# Nanobody substitutions against Entamoeba nuclear transport factor 2

Target, nuclear transport factor 2: MSQEQLIQFATQFVNVFYNAFDTNKANLANFFQQMSTLTFETSTVQGQQAVLEKIQSLPFSSTKHVVSVIDAQQIPSNGVTMVLIKVIGKLSIDNENPHLFTETFVLAQNNGNWFVLNDIMRLADI

Starting nanobody (both chains numbered sequentially): QVQLQESGGGLVQPGGSLRLSCAASGTDYKILDAGWYRQAPGKERELVASISTLDGPKYAESVEGRFTISRDNVKNTLYLQMNSLKPEDTAMYYCRDFLLNSWGQGTQVTVSS

The predicted pose of the binder on its target:
Amino acid sequence: MSQEQLIQFATQFVNVFYNAFDTNKANLANFFQQMSTLTFETSTVQGQQAVLEKIQSLPFSSTKHVVSVIDAQQIPSNGVTMVLIKVIGKLSIDNENPHLFTETFVLAQNNGNWFVLNDIMRLADI
Amino acid sequence: QVQLQESGGGLVQPGGSLRLSCAASGTDYKILDAGWYRQAPGKERELVASISTLDGPKYAESVEGRFTISRDNVKNTLYLQMNSLKPEDTAMYYCRDFLLNSWGQGTQVTVSS
Repeated sequence: MSQEQLIQFATQFVNVFYNAFDTNKANLANFFQQMSTLTFETSTVQGQQAVLEKIQSLPFSSTKHVVSVIDAQQIPSNGVTMVLIKVIGKLSIDNENPHLFTETFVLAQNNGNWFVLNDIMRLADI
Repeated sequence: QVQLQESGGGLVQPGGSLRLSCAASGTDYKILDAGWYRQAPGKERELVASISTLDGPKYAESVEGRFTISRDNVKNTLYLQMNSLKPEDTAMYYCRDFLLNSWGQGTQVTVSS
């Protein structure tokens, strides 16, 4: 698999993920499973229900993610395919001036379907 | 939102061939990891063939050697070439994109004398 194909895959995931986040957070359910772990700023939760509850509880009336950089690597794992994705971009909350953010995903497959195994999100106002 | 549309089904005699197509609407979305499923009357939907960026094509035992999954990156189209068709291949055929986690509307394949 070429690096170009890997970046195309990662870019498509990121676009679908942020579109769901920004327009209808309920559509994120399909990306998380029982083993999924989300760290959002300093809060870490595990499991599909806990992740969705955390995202839905965020005090945001509206969001818009604008992606600037996507990097991706295939993670070698015995018989299991995983993809590491690093995102850098800007996040506008409630139509205010955007914040710099970073987000890291590890994607894995279950029965052919891709899901988020790990997600670490940080506002990077440094 | 990207949508999937199947085509190419129809009525065919045993031993015949059909090629199914699945196209995605969307300016930049490419079908990469996807599969074909089928559902016969009174049966559950089953995976027939899949293709991925990482692993290439895979087939259900019942169709291996007769069916070929492929994709055309220029046309952004997923294909299923079905050869040596049998009456038991009669079903509604669906494509599924494994990243979008979405289905097409289906196309009917009927194999009968």

All structures here are computer models, and the effects on binding are predicted from them rather than measured.

## Design 1: Y29R/D55S

Q: How does the starting nanobody respond to Y29R in CDR1 and D55S in CDR2?

A: Predicted affinity is much lower, so the starting sequence remains the reference. The binder's Tyr29 lies against target Gln12, while its Asp55 has no consistent partner. The variant cannot be placed reliably on the target. Trading a flat ring for a flexible, charged chain may be costly, but the two substitutions cannot be separated.

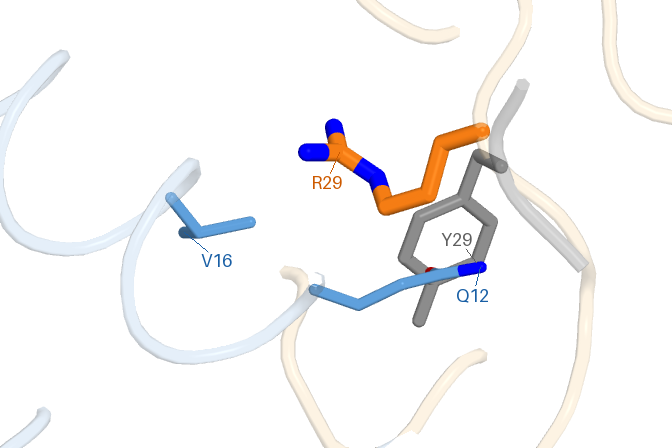
Y29R near target Gln12 and Val16, with the old side chain gray, the new one orange and target residues blue. Throughout, dashed lines are the polar contacts of just the one model drawn; only those that persist from model to model count as bonds in the text.

## Design 2: D33F

Q: What does D33F do in CDR1?

A: It is predicted to be severely damaging and is dropped. The binder's Asp33 hydrogen-bonds to target Trp114. Phenylalanine's side chain is bulkier and cannot make that bond, which may explain why no dependable complex emerges.

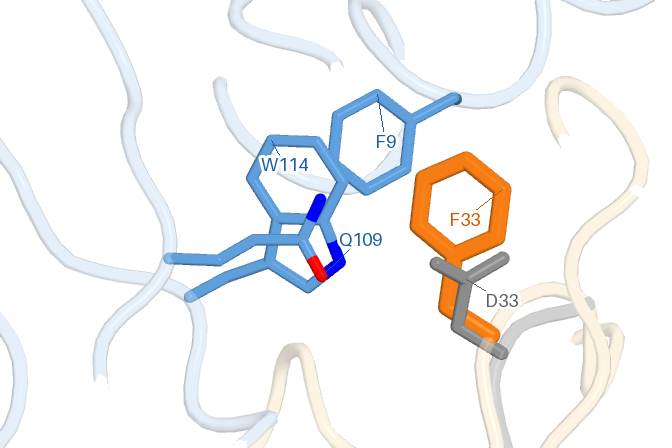
D33F with target Phe9, Gln109 and Trp114.

## Design 3: L32R/L99F

Q: What follows from pairing L32R in CDR1 with L99F in CDR3?

A: The calculation strongly disfavors the pair, and the reference stands. The binder's Leu32 touches target Gln8 and Phe9, and its Leu99 meets Phe9, Gln12, Phe13 and Trp114. The variant's binding mode is uncertain. A charge beside this aromatic surface could be unwelcome, as could the larger ring.

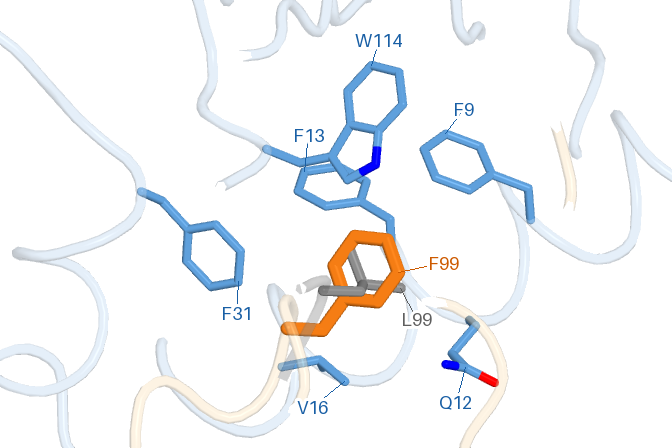
L99F with target Phe9, Gln12, Phe13, Val16, Phe31 and Trp114.

## Design 4: T53V/L54F

Q: How do the adjacent CDR2 substitutions T53V and L54F fare?

A: They are predicted to be advantageous, and this design becomes the reference. The binder's Leu54 contacts target Met1, Thr81 and Trp114; Phe54 keeps these and adds Leu6, Phe9 and Val83. Thr53 only grazes target Met1, and Val53 grazes Met1, Gln5 and Phe9. Fuller coverage of a largely hydrophobic patch by the ring is a plausible reason, though Val53 may contribute.

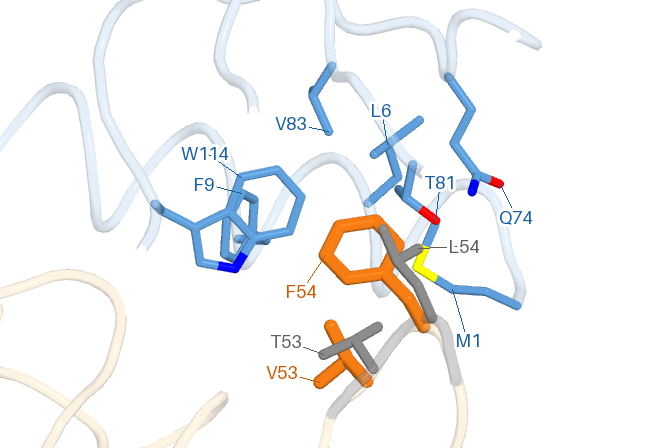
T53V/L54F with target Met1, Leu6, Phe9, Gln74, Thr81, Val83 and Trp114.

## Design 5: F54M/L99Y

Q: What happens with F54M and L99Y together?

A: Predicted affinity falls far below that of the reference, which is kept. The binder gives up Phe54's broad ring and Leu99's fit against target Gln12, Phe13 and Trp114, and the model finds no convincing arrangement. Methionine is more flexible, and tyrosine adds bulk and a hydroxyl; either could be responsible.

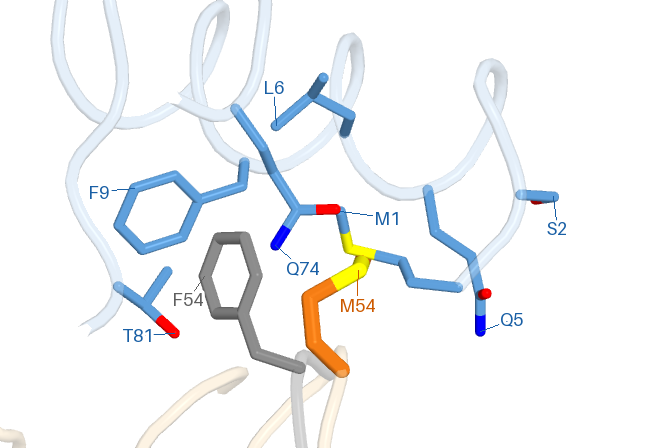
F54M laid onto the earlier design's pose, with target Met1, Ser2, Gln5, Leu6, Phe9, Gln74 and Thr81.

## Design 6: F98N

Q: What is the effect of F98N in CDR3?

A: It is predicted to be tolerated, with essentially no change, and is not adopted. Like Phe98, the binder's Asn98 rests against target Gly112 and forms a backbone-to-backbone hydrogen bond with Trp114. That bond needs no ring, which may be why such different side chains perform alike.

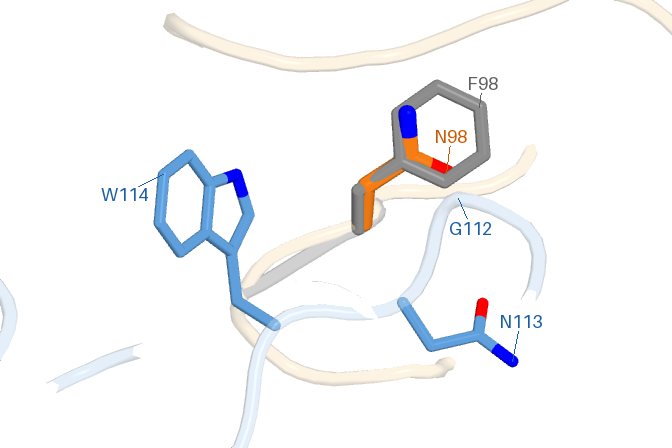
F98N with target Gly112, Asn113 and Trp114.

## Design 7: F98Y/L99F

Q: How does CDR3 respond to F98Y with L99F?

A: The pair is disfavored by the calculation and set aside. The binder's Tyr98 keeps the contact with target Gly112 and the backbone bond to Trp114, adding Asn113. Phe99 retains target Phe13 and Trp114 but trades Gln12 for Phe9. Binder Asp33 now presses against target Trp114, and binder Asn101 shifts from target Asn113 to Asn30. These contacts do not clearly explain the decline.

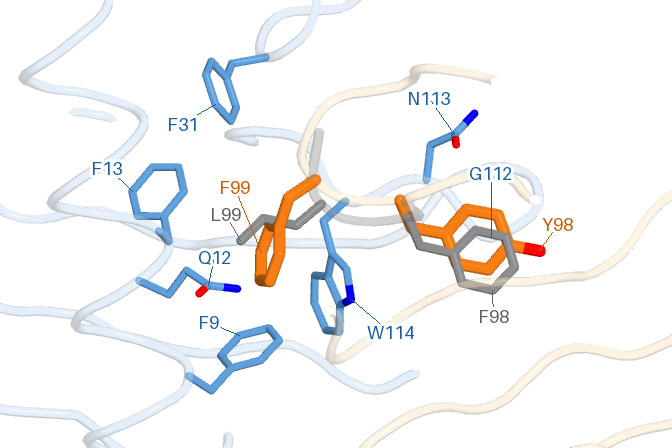
F98Y/L99F with target Phe9, Gln12, Phe13, Phe31, Gly112, Asn113 and Trp114.

## Design 8: F54I/L100P

Q: What comes of F54I combined with L100P in CDR3?

A: The combination is predicted to be highly damaging, leaving the reference unchanged. It replaces both the binder's Phe54 and its Leu100, which leans on target Val16, and yields no trustworthy pose. Isoleucine may cover less of the hydrophobic patch, while proline restricts the backbone and might distort the loop.

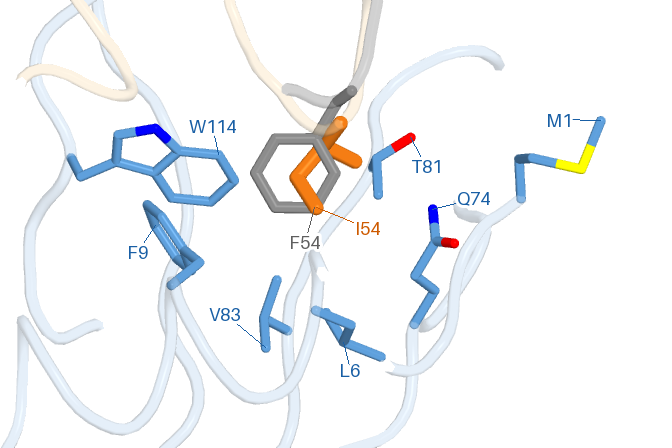
F54I with target Met1, Leu6, Phe9, Gln74, Thr81, Val83 and Trp114.

## Design 9: F54L/L99Q

Q: Where do F54L and L99Q leave the design?

A: Predicted affinity is far lower, and neither is kept. The variant has no well-defined position on the target. Since the starting binder docks with Leu54, suspicion falls more on Gln99, which would put a polar amide beside target Phe13 and Trp114, though it is not tested alone.

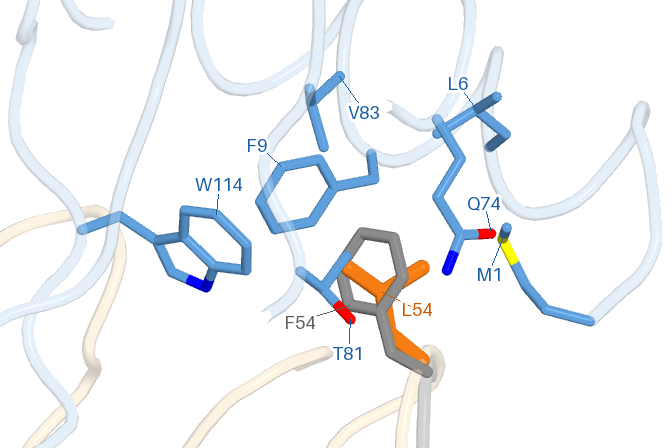
F54L with target Met1, Leu6, Phe9, Gln74, Thr81, Val83 and Trp114.

## Design 10: F54G

Q: What does F54G do on its own?

A: The calculation disfavors it, so Phe54 stays. The binder's Gly54 only brushes target Met1 and Gln74, losing the contacts with Leu6, Phe9, Thr81, Val83 and Trp114. This single substitution suggests that the ring's packing helps hold the modelled complex together.

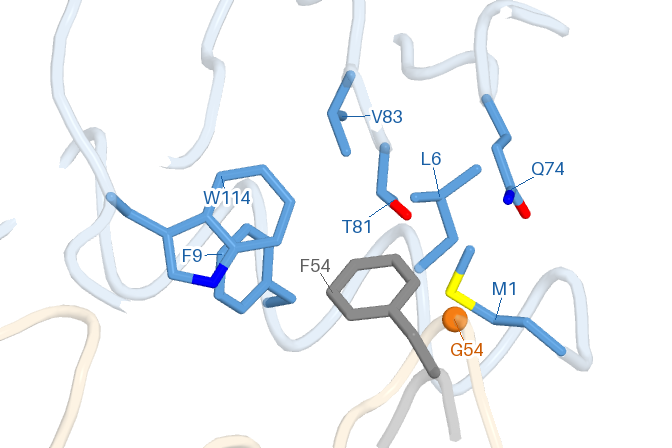
F54G with target Met1, Leu6, Phe9, Gln74, Thr81, Val83 and Trp114.

## Design 11: Y29H

Q: How does Y29H compare with the reference?

A: Its predicted affinity is lower, and Tyr29 is retained. The binder's tyrosine spans target Gln12 and Val16. His29 still touches Gln12 and gains a hydrogen bond to it but misses Val16, while binder Asn101 loses target Asn113. The new bond apparently fails to repay the lost packing.

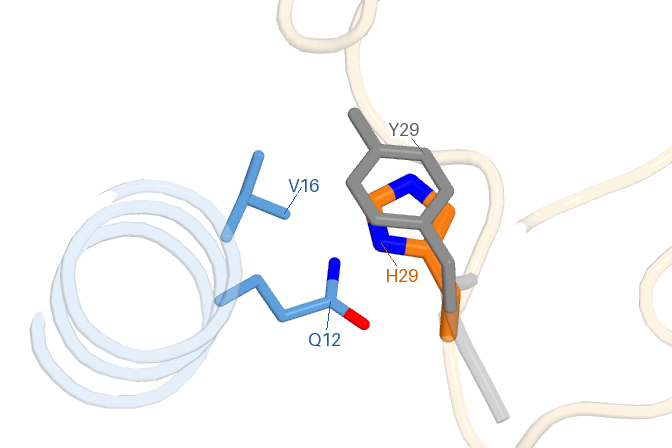
Y29H with target Gln12 and Val16.

## Design 12: F98V

Q: What is the outcome of F98V?

A: It is predicted to be damaging and is not carried forward. The binder's Val98 touches target Trp114 but loses the backbone bond to it, along with the Gly112 contact. Binder Arg96 gains a hydrogen bond to the target's Gly112 backbone, and binder Asn101 leaves target Asn113. Valine branches close to the backbone and may disturb a geometry that phenylalanine, tyrosine and asparagine all preserve.

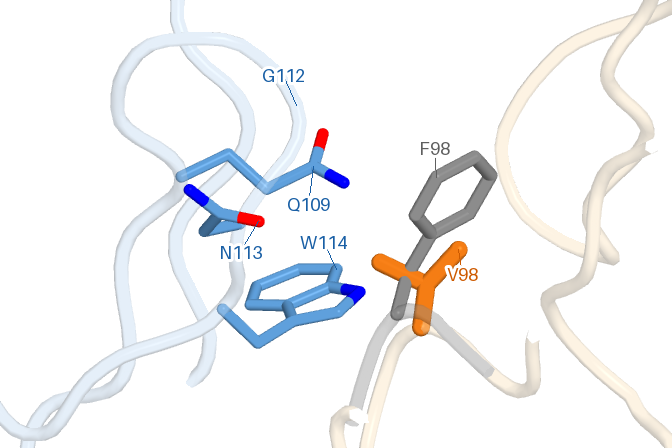
F98V with target Gln109, Gly112, Asn113 and Trp114.

## Design 13: N101H

Q: What does N101H change in CDR3?

A: Predicted affinity is higher, making this the new reference. Like Asn101, the binder's His101 hydrogen-bonds to the backbone of target Asn30 and Trp114 and touches Asn113. It also packs against Asn30, and binder Phe98 picks up target Asn113. The imidazole ring seems to add surface without sacrificing polar contacts.

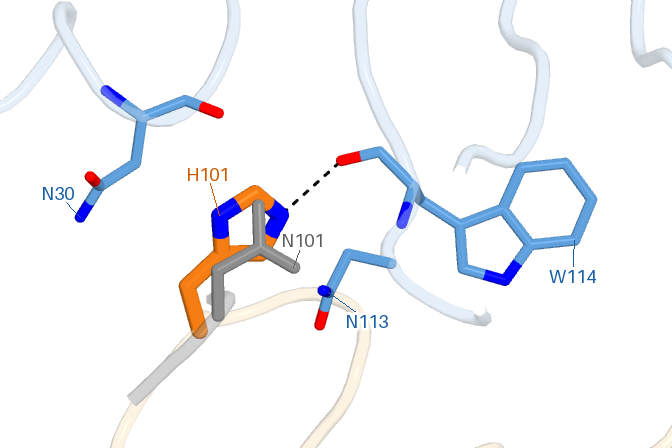
N101H with target Asn30, Asn113 and Trp114.

## Design 14: F98N

Q: How does F98N behave with His101 present?

A: It is now favored by the calculation and joins the reference. The binder's Asn98 keeps the backbone bond to target Trp114 but gives up Phe98's contacts with Gly112 and Asn113. Target Gln8 gains a backbone hydrogen bond from binder Asp28 and packing from binder Lys30. Binder His101 trades target Asn113 for Phe31, and binder Leu99 loses target Gln12.

The smaller side chain may let the loops settle differently. Design 6 shows no such predicted benefit, so a substitution's value can depend on its neighbors.

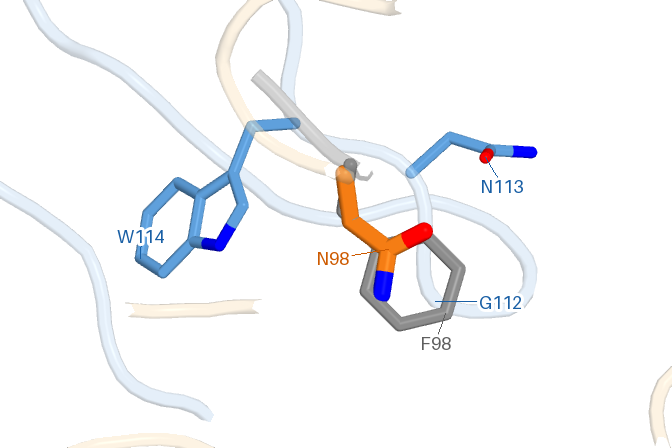
F98N with target Gly112, Asn113 and Trp114.

## Design 15: F54A

Q: What results from F54A in this background?

A: Predicted affinity is much lower, and the reference holds. Of Phe54's target partners, the binder's Ala54 keeps only Thr81 and Trp114, losing Met1, Leu6, Phe9, Gln74 and Val83. The hydrogen bonds from binder Asp28 to target Gln8 and from binder His101 to target Asn30 disappear, as does binder Leu99's contact with target Trp114. New packing by binder Val53, Asn98 and His101 evidently cannot compensate, suggesting that the ring also steadies the wider interface.

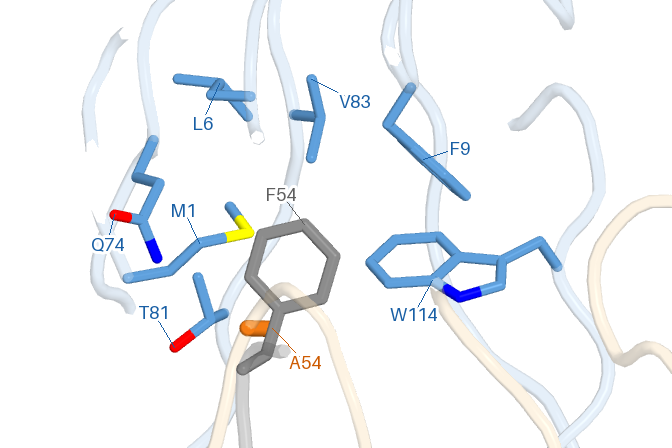
F54A with target Met1, Leu6, Phe9, Gln74, Thr81, Val83 and Trp114.

## Design 16: P57I/R96G

Q: What do P57I in CDR2 and R96G in CDR3 do together?

A: The pair is predicted to be advantageous and becomes the reference. Neither proline nor isoleucine at binder position 57 makes lasting contact with the target. Gly96 forfeits Arg96's hydrogen bond to target Asn113, while binder Asp55 gains one to target Gln109. Both substitutions could loosen the backbone, but the contacts do not settle the cause, and neither earns sole credit.

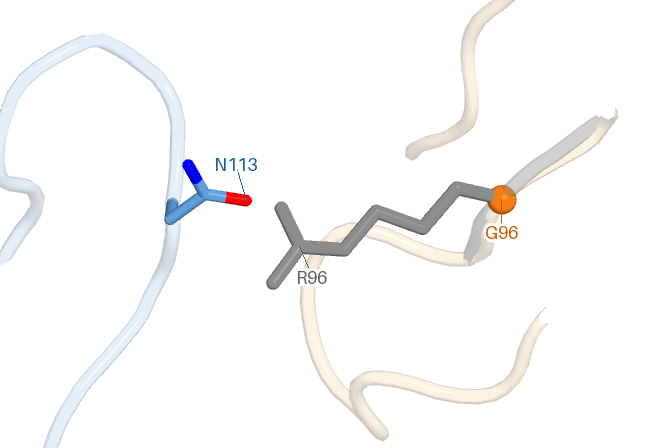
R96G with target Asn113.

## The final design

Design 16 is the best overall. It carries T53V/L54F/P57I/R96G/F98N/N101H and has a confidently modelled interface, with predicted affinity far higher than at the start.

Final nanobody: QVQLQESGGGLVQPGGSLRLSCAASGTDYKILDAGWYRQAPGKERELVASISVFDGIKYAESVEGRFTISRDNVKNTLYLQMNSLKPEDTAMYYCGDNLLHSWGQGTQVTVSS

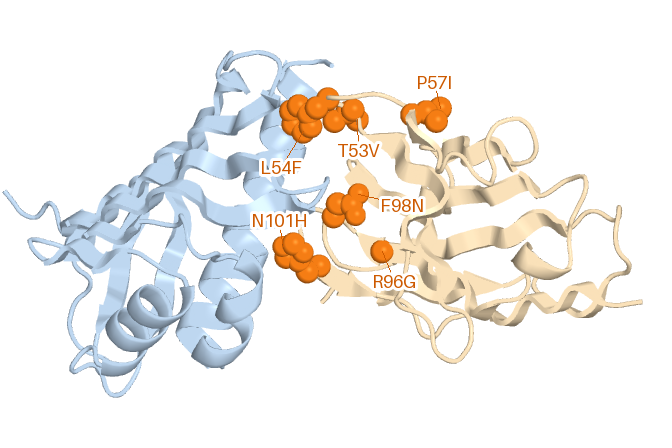
The final complex, with the target pale blue, the binder pale orange and side chains that differ from the start as orange spheres.

## What this target wants from a binder

The predictions favor hydrophobic packing around target Phe9 and Trp114. Phenylalanine at binder position 54 covers both, along with Met1, Leu6, Gln74, Thr81 and Val83. Binder Leu32 and Leu99 meet the same aromatic surface, while Tyr29 and Leu100 lie along the target helix bearing Gln12 and Val16.

Polar contacts complete the modelled interface. Binder Asp33 bonds to target Trp114, binder Asp55 to target Thr81 and Gln109, and the CDR1 backbone to target Gln8 and Gln12. Histidine is favored at binder position 101, beside target Asn30 and Phe31. With it in place, position 98 does best as asparagine, which keeps the backbone bond to target Trp114.

The calculations argue against glycine or alanine at binder position 54, phenylalanine at 33, histidine at 29 and valine at 98. Every design replacing Leu32, Leu99 or Leu100 also has lower predicted affinity, although each carries a second substitution, so the case for those leucines is less direct.